# Antibody side-chain swaps against primosomal replication protein N

The target is primosomal replication protein N from a Gammaproteobacteria bacterium: MVVNPGNGGQPDNQLVLTGQLLKSAEVRTTPAGIPIARFVIAHQSRRSEAGQVRDVECRMSVVASGQALSAAVRQQPPGTWLKVTGFLSRAGYRAPDLRVALHALKIETVEIPVE

Starting antibody Fv, with heavy (HC) and light (LC) chains each numbered sequentially: VH: QVQLPESGPRLVKPSETLSLTCSVSGESADFRSSLWTWIRQHPGKGLEWIGNIYGSGLTNYSPSLKTRLTISIDTSKNQFYLRLNSATAADTAVYYCARYQSSPSELFGDEEVDAVWGQGTTVTVSS VL: DIVMTQSPLSLPVTPGEPASISCRSSQSLLYEPDKEALDWYLQKPGQSPQLLIYLATNRTSGVPDRFSGSGSGTYFTLKISRVEAEDVGVYYCMQALHLLETFGQGTKVEIK

The two are predicted to dock like this:
């Protein structure tokens, strides 16, 4: 039985992360006229890991390129819950640490129930 | 101010190991958060990147040298090292160490990049 | 395995006149949608190299504004709007797109 890898012949690189927008997104336009939004989301959740439940938190830099993606975040106030689907790419020019950013393919405003 | 003196033997015999030390001194905030690099310059020629090491110990080597090359770091001594096995006359050069450091930006503020180079040390490989 | 090619390799200049150096890479240096992994260095006679421009267009602290970098993709230019005697030396472009780095051959700038 042959198990085929994923479609497209490229290795997997997919991340879905939900978090709160920390500050209003900054948007700039490239010389080619492409708007690029940059922002940070703060994630918090509880996870089971090796049979132990713990609080998980992280902050993720997000890059949203193009008209549709940048517009999805441009007018959002700090504290807005965003679900970002995309891929990881190296961030930081010759950075000493292996930093990454989440390059968005989809951004959704989500409602987080108060319970 | 950060200073990066290079040290080691100035004369190396063919087939022996070329070994250099870069000592990091001065107000260096972040040995572990910097990228440490070796570069060389052959007589009358341009710059050649040799390899680098992160504070974590992760290394990257020039493909042309990687089979003979080891770069290592000792954060407790604030030093990093170049070791090039099986030296030949073609390894005669001025050797520089350098530190690259960038300040991350949460937003569009460009990373501020700082690069400090040592003064260089001449290594001659001959009998 | 990115090859960096500079032009010209030798550039005699007259003080007060502009100078331009080009750098071509064998593949795109686009690092992020708006960032190019290209540096410019100057090595003055008898000195260690110094970083002039990073990310194709950004001057490092203390670099005079007569130096400017431009370009995108595979073609980059360093310009000196009015050359001064202290600007002589060898200029190098350098790519740092991936974990491996490559210098161009260098451009020697000297007074006529």
């Amino acid at each position: 039985m042959v198990v085929n890898p994923g479609n497209g012949g490229q290795p997997d690189n997919q991340l879905v992360l939900t978090g709160q927008l920390l500050k209003s997104a900054e948007v700039r336009t490239t010389p080619a006229g492409i708007p690029i939004a940059r922002f940070v989301i703060a994630h918090q959740s509880r996870r089971s890991e090796a049979g132990q439940v713990r609080d998980v938190e992280c902050r993720m830099s997000v890059v949203a390129s193009g008209q549709a993606l940048s517009a999805a975040v441009r007018q959002q106030p700090p504290g807005t819950w965003l679900k970002v689907t995309g891929f990881l790419s190296r961030a930081g020019y010759r950075a000493p640490d292996l930093r990454v950013a989440l390059h968005a393919l989809k951004i959704e405003t989500v409602e987080i129930p108060v319970e | 101010q950060v200073q990066l003196p290079e040290s080691g033997p100035r004369l190396v015999k063919p087939s022996e190991t070329l070994s250099l030390t870069c000592s990091v001194s001065g107000e260096s905030a972040d040995f572990r958060s910097s990228l440490w690099t070796w570069i060389r310059q052959h007589p009358g020629k341009g710059l050649e990147w040799i390899g680098n090491i992160y504070g974590s110990g992760l290394t990257n080597y020039s493909p042309s040298l990687k089979t003979r090359l080891t770069i290592s770091i000792d954060t407790s001594k604030n030093q990093f090292y170049l070791r090039l096995n099986s030296a030949t006359a073609a390894d005669t050069a001025v050797y520089y160490c350098a530190r690259y450091q960038s300040s991350p930006s949460e937003l569009f503020g460009d990373e501020e990049v700082d690069a400090v180079w040592g003064q260089g040390t001449t290594v001659t490989v001959s009998s | 395995d990115i090859v960096m090619t500079q032009s010209p390799l030798s550039l005699p200049v007259t003080p007060g006149e502009p100078a331009s150096i080009s750098c071509r890479s064998s593949q795109s240096l686009l690092y992020e949608p708006d960032k190019e992994a290209l540096d410019w260095y100057l090595q003055k006679p008898g000195q260690s190299p110094q970083l002039l421009i990073y990310l194709a267009t950004n001057r490092t602290s203390g670099v005079p504004d007569r130096f400017s970098g431009s370009g995108s993709g595979t073609y980059f230019t360093l310009k000196i709007s009015r050359v001064e005697a202290e600007d002589v030396g060898v200029y190098y472009c350098m790519q740092a797109l991936h974990l491996l780095e490559t210098f161009g051959q260098g451009t020697k700038v000297e007074i006529k």

All structures and outcomes here are computed predictions, not laboratory measurements.

## Variant 1

What does HC Y100→L + HC G109→F + LC A96→G do to the starting design?

Prediction: A gain in predicted affinity makes this the baseline. In CDR-H3, HC G109 has no stable contact, whereas phenylalanine lies across target E26, V27, R28, I36 and R38. The smaller HC L100 nearly loses touch with target R94. LC G96 trades contact with target Y93 and R94 for a backbone hydrogen bond to target R90. The newly covered surface plausibly helps, though no swap is tested alone.

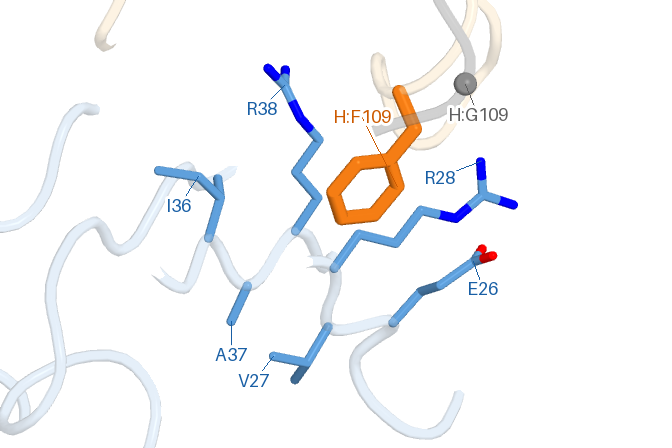
HC G109→F beside target E26, R28, I36 and R38, with the old binder laid onto the new pose (old residue gray, new orange, target blue). The close-ups each come from a single predicted structure, whose polar contacts are dashed; a bond that most other predictions lack is treated as absent in the text.

## Variant 2

How does HC Y54→R + HC S102→L + HC L107→R fare?

Prediction: Predicted affinity is far lower, and the baseline stays. There, HC Y54 meets target P96 and D97, HC S102 hydrogen-bonds to the backbone of target Y93 and R94, and HC L107 touches target E26. The variant cannot be placed reliably, so its contacts are unknown. Arginines may be poor substitutes for these uncharged contact residues.

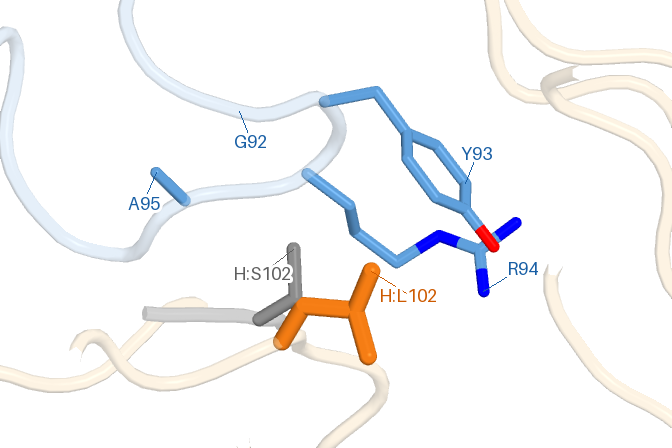
HC S102→L with target G92, Y93, R94 and A95.

## Variant 3

What follows from HC F108→L + HC F109→W + LC Y31→F?

Prediction: This is a predicted gain, and all three swaps carry forward. HC W109 covers the same patch as phenylalanine and adds a hydrogen bond to target E26, which suits tryptophan's ring NH donor. HC L108 keeps its backbone bond to target R38 while its packing shifts from target R38 and S61 to A91. Lacking a hydroxyl, LC F31 loses hydrogen bonds to target G92 and Y93 but rests against both, and against R90. The swaps' separate contributions are unresolved.

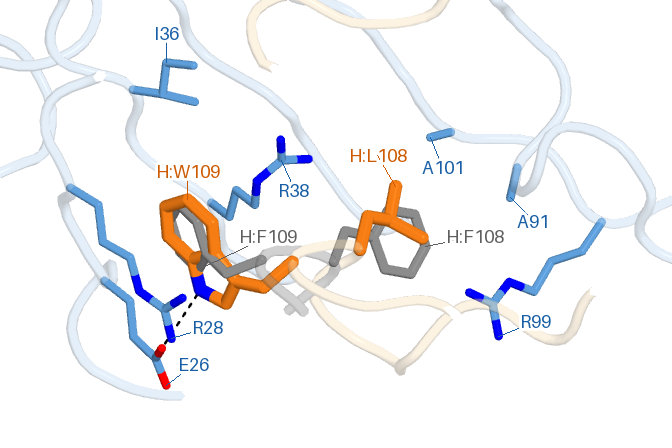
HC F109→W + HC F108→L among target E26, R28, I36, R38 and A91.

## Variant 4

How does HC S102→I + HC P104→Q compare with the baseline?

Prediction: Predicted affinity is higher, so both CDR-H3 swaps join the baseline. HC I102 gives up serine's side-chain hydrogen bonds but retains contact with target Y93 and the backbone-to-backbone bond with R94. HC Q104 hydrogen-bonds to the backbone of target A91, replacing proline's contacts with A91, G92, A95 and R99. A hydrophobic neighbor for the target's tyrosine, the new bond, or both may be responsible.

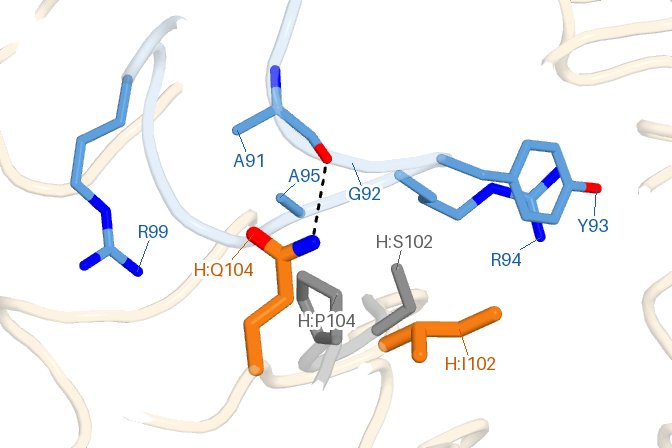
HC S102→I + HC P104→Q near target A91, Y93, R94 and R99, with the old binder laid onto the new pose.

## Variant 5

What happens with HC W109→F + HC D110→E + HC A115→E?

Prediction: A predicted loss leaves the baseline in place. HC F109 covers the same target residues but cannot hydrogen-bond to E26 through its ring. HC E110 gains a salt bridge to target R28, while HC position 115 has no lasting contact either way. HC Q104 and HC L107 also lose contacts, suggesting a wider disturbance of the loop.

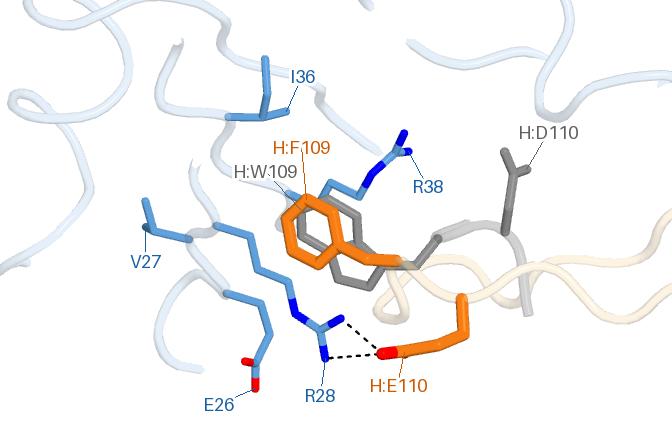
HC W109→F + HC D110→E beside target E26, R28, I36 and R38.

## Variant 6

Where does HC Q101→K + HC W109→F + LC G96→A lead?

Prediction: It gives a large predicted loss and is dropped. HC K101 loses glutamine's faint contact with target R94 and P96, and HC F109 again lacks the bond to target E26. LC A96 keeps its bond to target R90 and adds contact with Y93 and R94. The missing E26 bond may contribute, but the contacts do not explain so steep a fall.

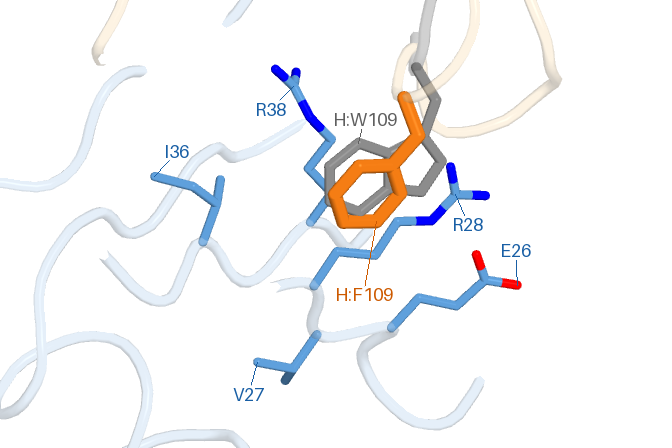
HC W109→F with target E26, V27, R28, I36 and R38.

## Variant 7

What is the effect of HC S34→T + HC L35→I + HC S103→D?

Prediction: Predicted affinity is lower, and the baseline holds. In CDR-H1, HC T34 only grazes target P96, as serine does, while HC I35 sits more firmly than leucine against target R94 and P96. HC D103 loses a marginal contact with target P96. Meanwhile, HC Y54 parts from target D97 and L98, which may outweigh the added packing.

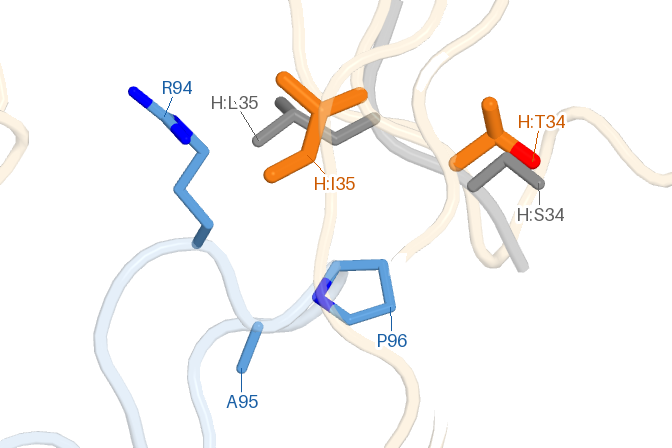
HC L35→I + HC S34→T near target R94, A95 and P96.

## Variant 8

How does the design respond to HC L35→Y + HC W109→D + LC L38→I?

Prediction: Predicted affinity falls steeply, and nothing carries forward. In the baseline, HC L35 skims target R94 to P96, and LC L38 skims target Y93. The variant has no dependable modelled placement. One possible cause is that HC D109 removes a broad ring and brings negative charge toward target E26.

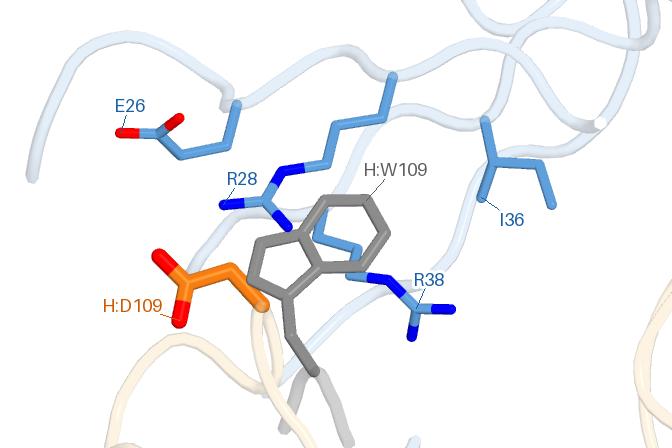
HC W109→D with target E26, R28, I36 and R38.

## Variant 9

What comes of HC W109→F + HC A115→E?

Prediction: The predicted loss is large, so the baseline remains. HC F109 forfeits the bond to target E26, HC E115 finds no steady partner, and HC Q104 and HC L107 shed contacts. Variant 5 differs only by HC D110→E and loses less, so glutamate appears to soften the loss in this setting. The contacts do not show why, since HC D110 also forms a salt bridge with target R28 here.

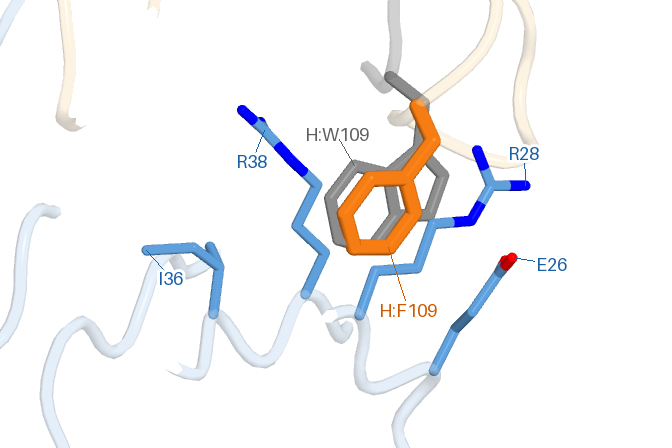
HC W109→F against target E26, R28, I36 and R38.

## Variant 10

How does HC A29→V + HC S34→A + HC W109→L perform?

Prediction: With much lower predicted affinity, it is set aside. No trustworthy bound arrangement emerges. In the baseline, HC A29 has no stable contact and HC S34 only brushes target P96. Losing the extensive contact of HC W109 is therefore the likeliest cause, although the other swaps could reshape CDR-H1.

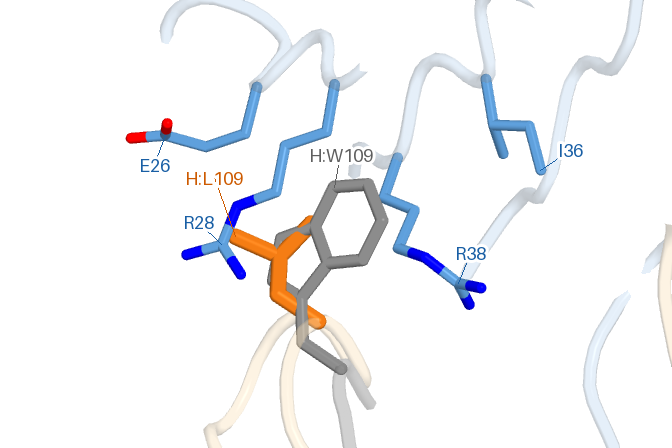
HC W109→L with target E26, R28, I36 and R38.

## Variant 11

What does HC L100→A + HC Q101→Y + LC L99→S bring?

Prediction: The result is a predicted loss, and the baseline stands. HC A100, like leucine, hardly reaches target R94, while HC Y101 settles more closely than glutamine on target P96. LC S99 loses leucine's contact with target R90. The bonds from HC I102 and HC Q104 to the target's backbone also disappear, perhaps costing more than the new ring supplies.

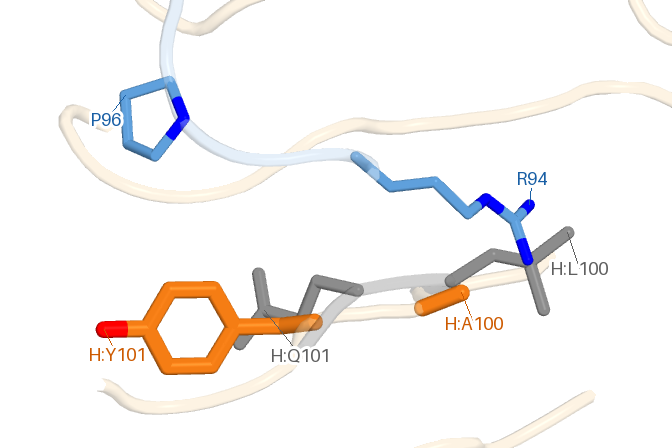
HC Q101→Y + HC L100→A beside target R94 and P96.

## Variant 12

What is expected from HC L107→G + LC F31→Y?

Prediction: Predicted affinity drops far below the baseline, and neither swap is kept. Glycine removes the HC L107 side chain that lies against target E26, R38 and F39, and may also loosen the loop. LC Y31 still meets target G92 and Y93, but leaves R90 and does not recover its earlier hydrogen bonds. Either swap could contribute.

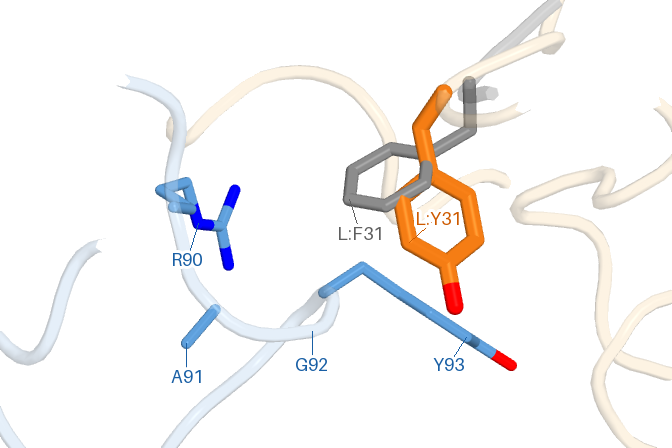
LC F31→Y near target R90, A91, G92 and Y93.

## Variant 13

How does HC L58→Y + LC E32→D turn out?

Prediction: It shows a predicted loss and is not adopted. In CDR-H2, HC Y58 turns a glancing contact with target L98 into a fuller one. LC D32 preserves the salt bridge to target R38 but no longer touches H103, and HC L108 leaves target S61. Glutamate's extra reach may matter alongside its charge.

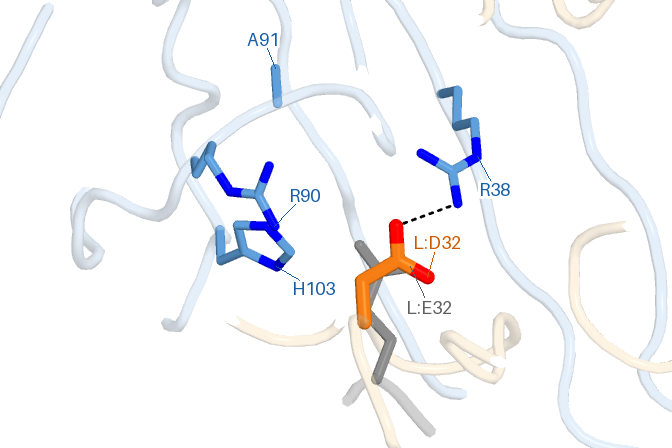
LC E32→D with target R38, R90, A91 and H103.

## Variant 14

What results from HC I102→D + HC L107→Q?

Prediction: A large predicted loss keeps the baseline unchanged. HC D102 touches target G92, giving up Y93 and the backbone bond with R94. HC Q107 holds none of leucine's contacts with target E26, R38 and F39. Polarity alone is an unlikely explanation at HC position 102, where serine keeps the backbone bond. Aspartate's charge or the missing leucine may unsettle the loop.

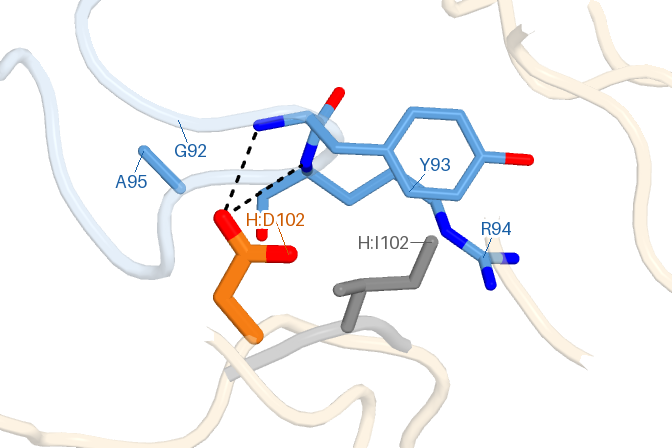
HC I102→D beside target G92, Y93, R94 and A95.

## Variant 15

Where does HC W109→L + LC G96→A + LC L99→Y leave the design?

Prediction: Predicted affinity is far lower, so the swaps are discarded. HC L109 touches target E26 and makes a backbone bond to R28, but loses the E26 hydrogen bond and contact with I36 and R38. LC A96 exchanges its bond to target R90 for contact with Y93, while LC Y99 stays against target R90. Leucine may be too small for the patch that tryptophan covers.

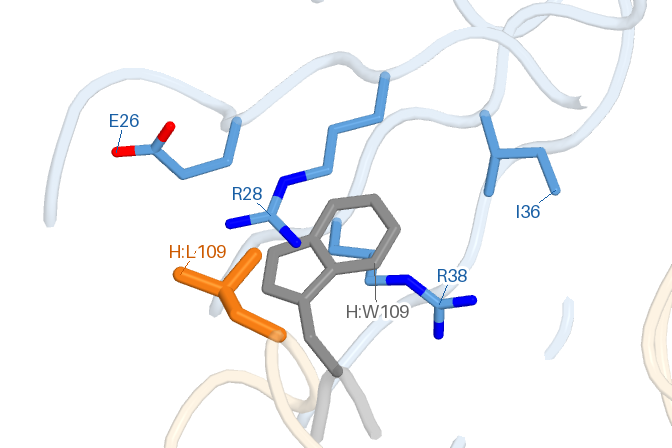
HC W109→L among target E26, R28, I36 and R38.

## Variant 16

What does LC L55→F + LC L97→R do?

Prediction: Predicted affinity is essentially unchanged, and the baseline is retained. LC F55 rests against target Y93, as leucine does. LC R97 keeps the backbone bond to target R90 while bringing a like charge close to it. That bond needs no particular side chain, which may explain the tolerance, though opposing effects could also cancel.

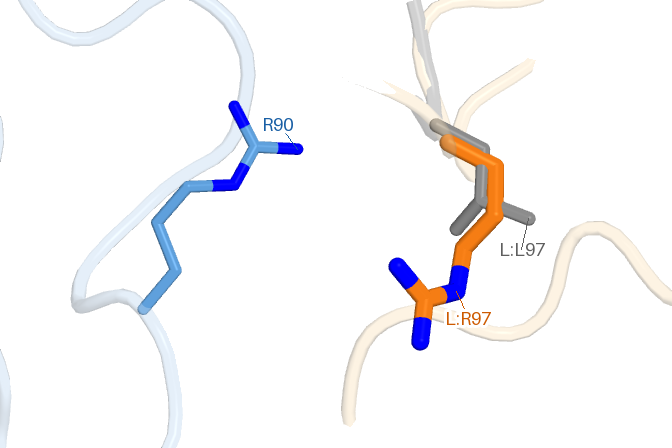
LC L97→R next to target R90.

## What this target wants from a binder

The best design is variant 4, which carries HC Y100→L + HC S102→I + HC P104→Q + HC F108→L + HC G109→W + LC Y31→F + LC A96→G. Its predicted affinity is far higher than the starting design's, and its interface is modelled with moderate confidence.

Final sequence: VH: QVQLPESGPRLVKPSETLSLTCSVSGESADFRSSLWTWIRQHPGKGLEWIGNIYGSGLTNYSPSLKTRLTISIDTSKNQFYLRLNSATAADTAVYYCARLQISQSELLWDEEVDAVWGQGTTVTVSS VL: DIVMTQSPLSLPVTPGEPASISCRSSQSLLFEPDKEALDWYLQKPGQSPQLLIYLATNRTSGVPDRFSGSGSGTYFTLKISRVEAEDVGVYYCMQGLHLLETFGQGTKVEIK

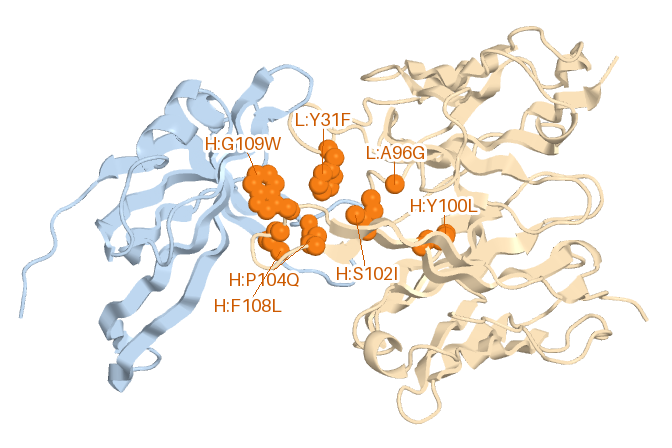
The whole final complex, with the target pale blue, the binder pale orange and side chains that differ from the start as orange spheres.

The predictions favor a CDR-H3 that covers the target's strands around E26, R28, I36 and R38. Although charged, this patch offers long carbon chains for packing. Tryptophan at HC 109 supplies both breadth and a hydrogen bond, with leucines beside it at HC 107 and 108. HC I102 and HC Q104 engage the target's A91 to R94 loop through hydrophobic contact and bonds to its backbone.

On the light chain, the favored design pairs acids with arginines: LC E32 with target R38, and LC D39 and LC E101 with target R94. Nonpolar LC F31, LC L55 and LC L99 cover target Y93 or R90, while LC G96 and LC L97 bond to target R90 through their backbones.

Because the swaps come in groups, preferences at single positions remain inferences. The predictions argue against replacing HC W109 with phenylalanine, leucine or aspartate, putting glycine or a polar residue at HC 107, placing an acid at HC 102, or shortening LC E32. They also discourage adding peripheral contacts at the expense of the established CDR-H3 hydrogen bonds.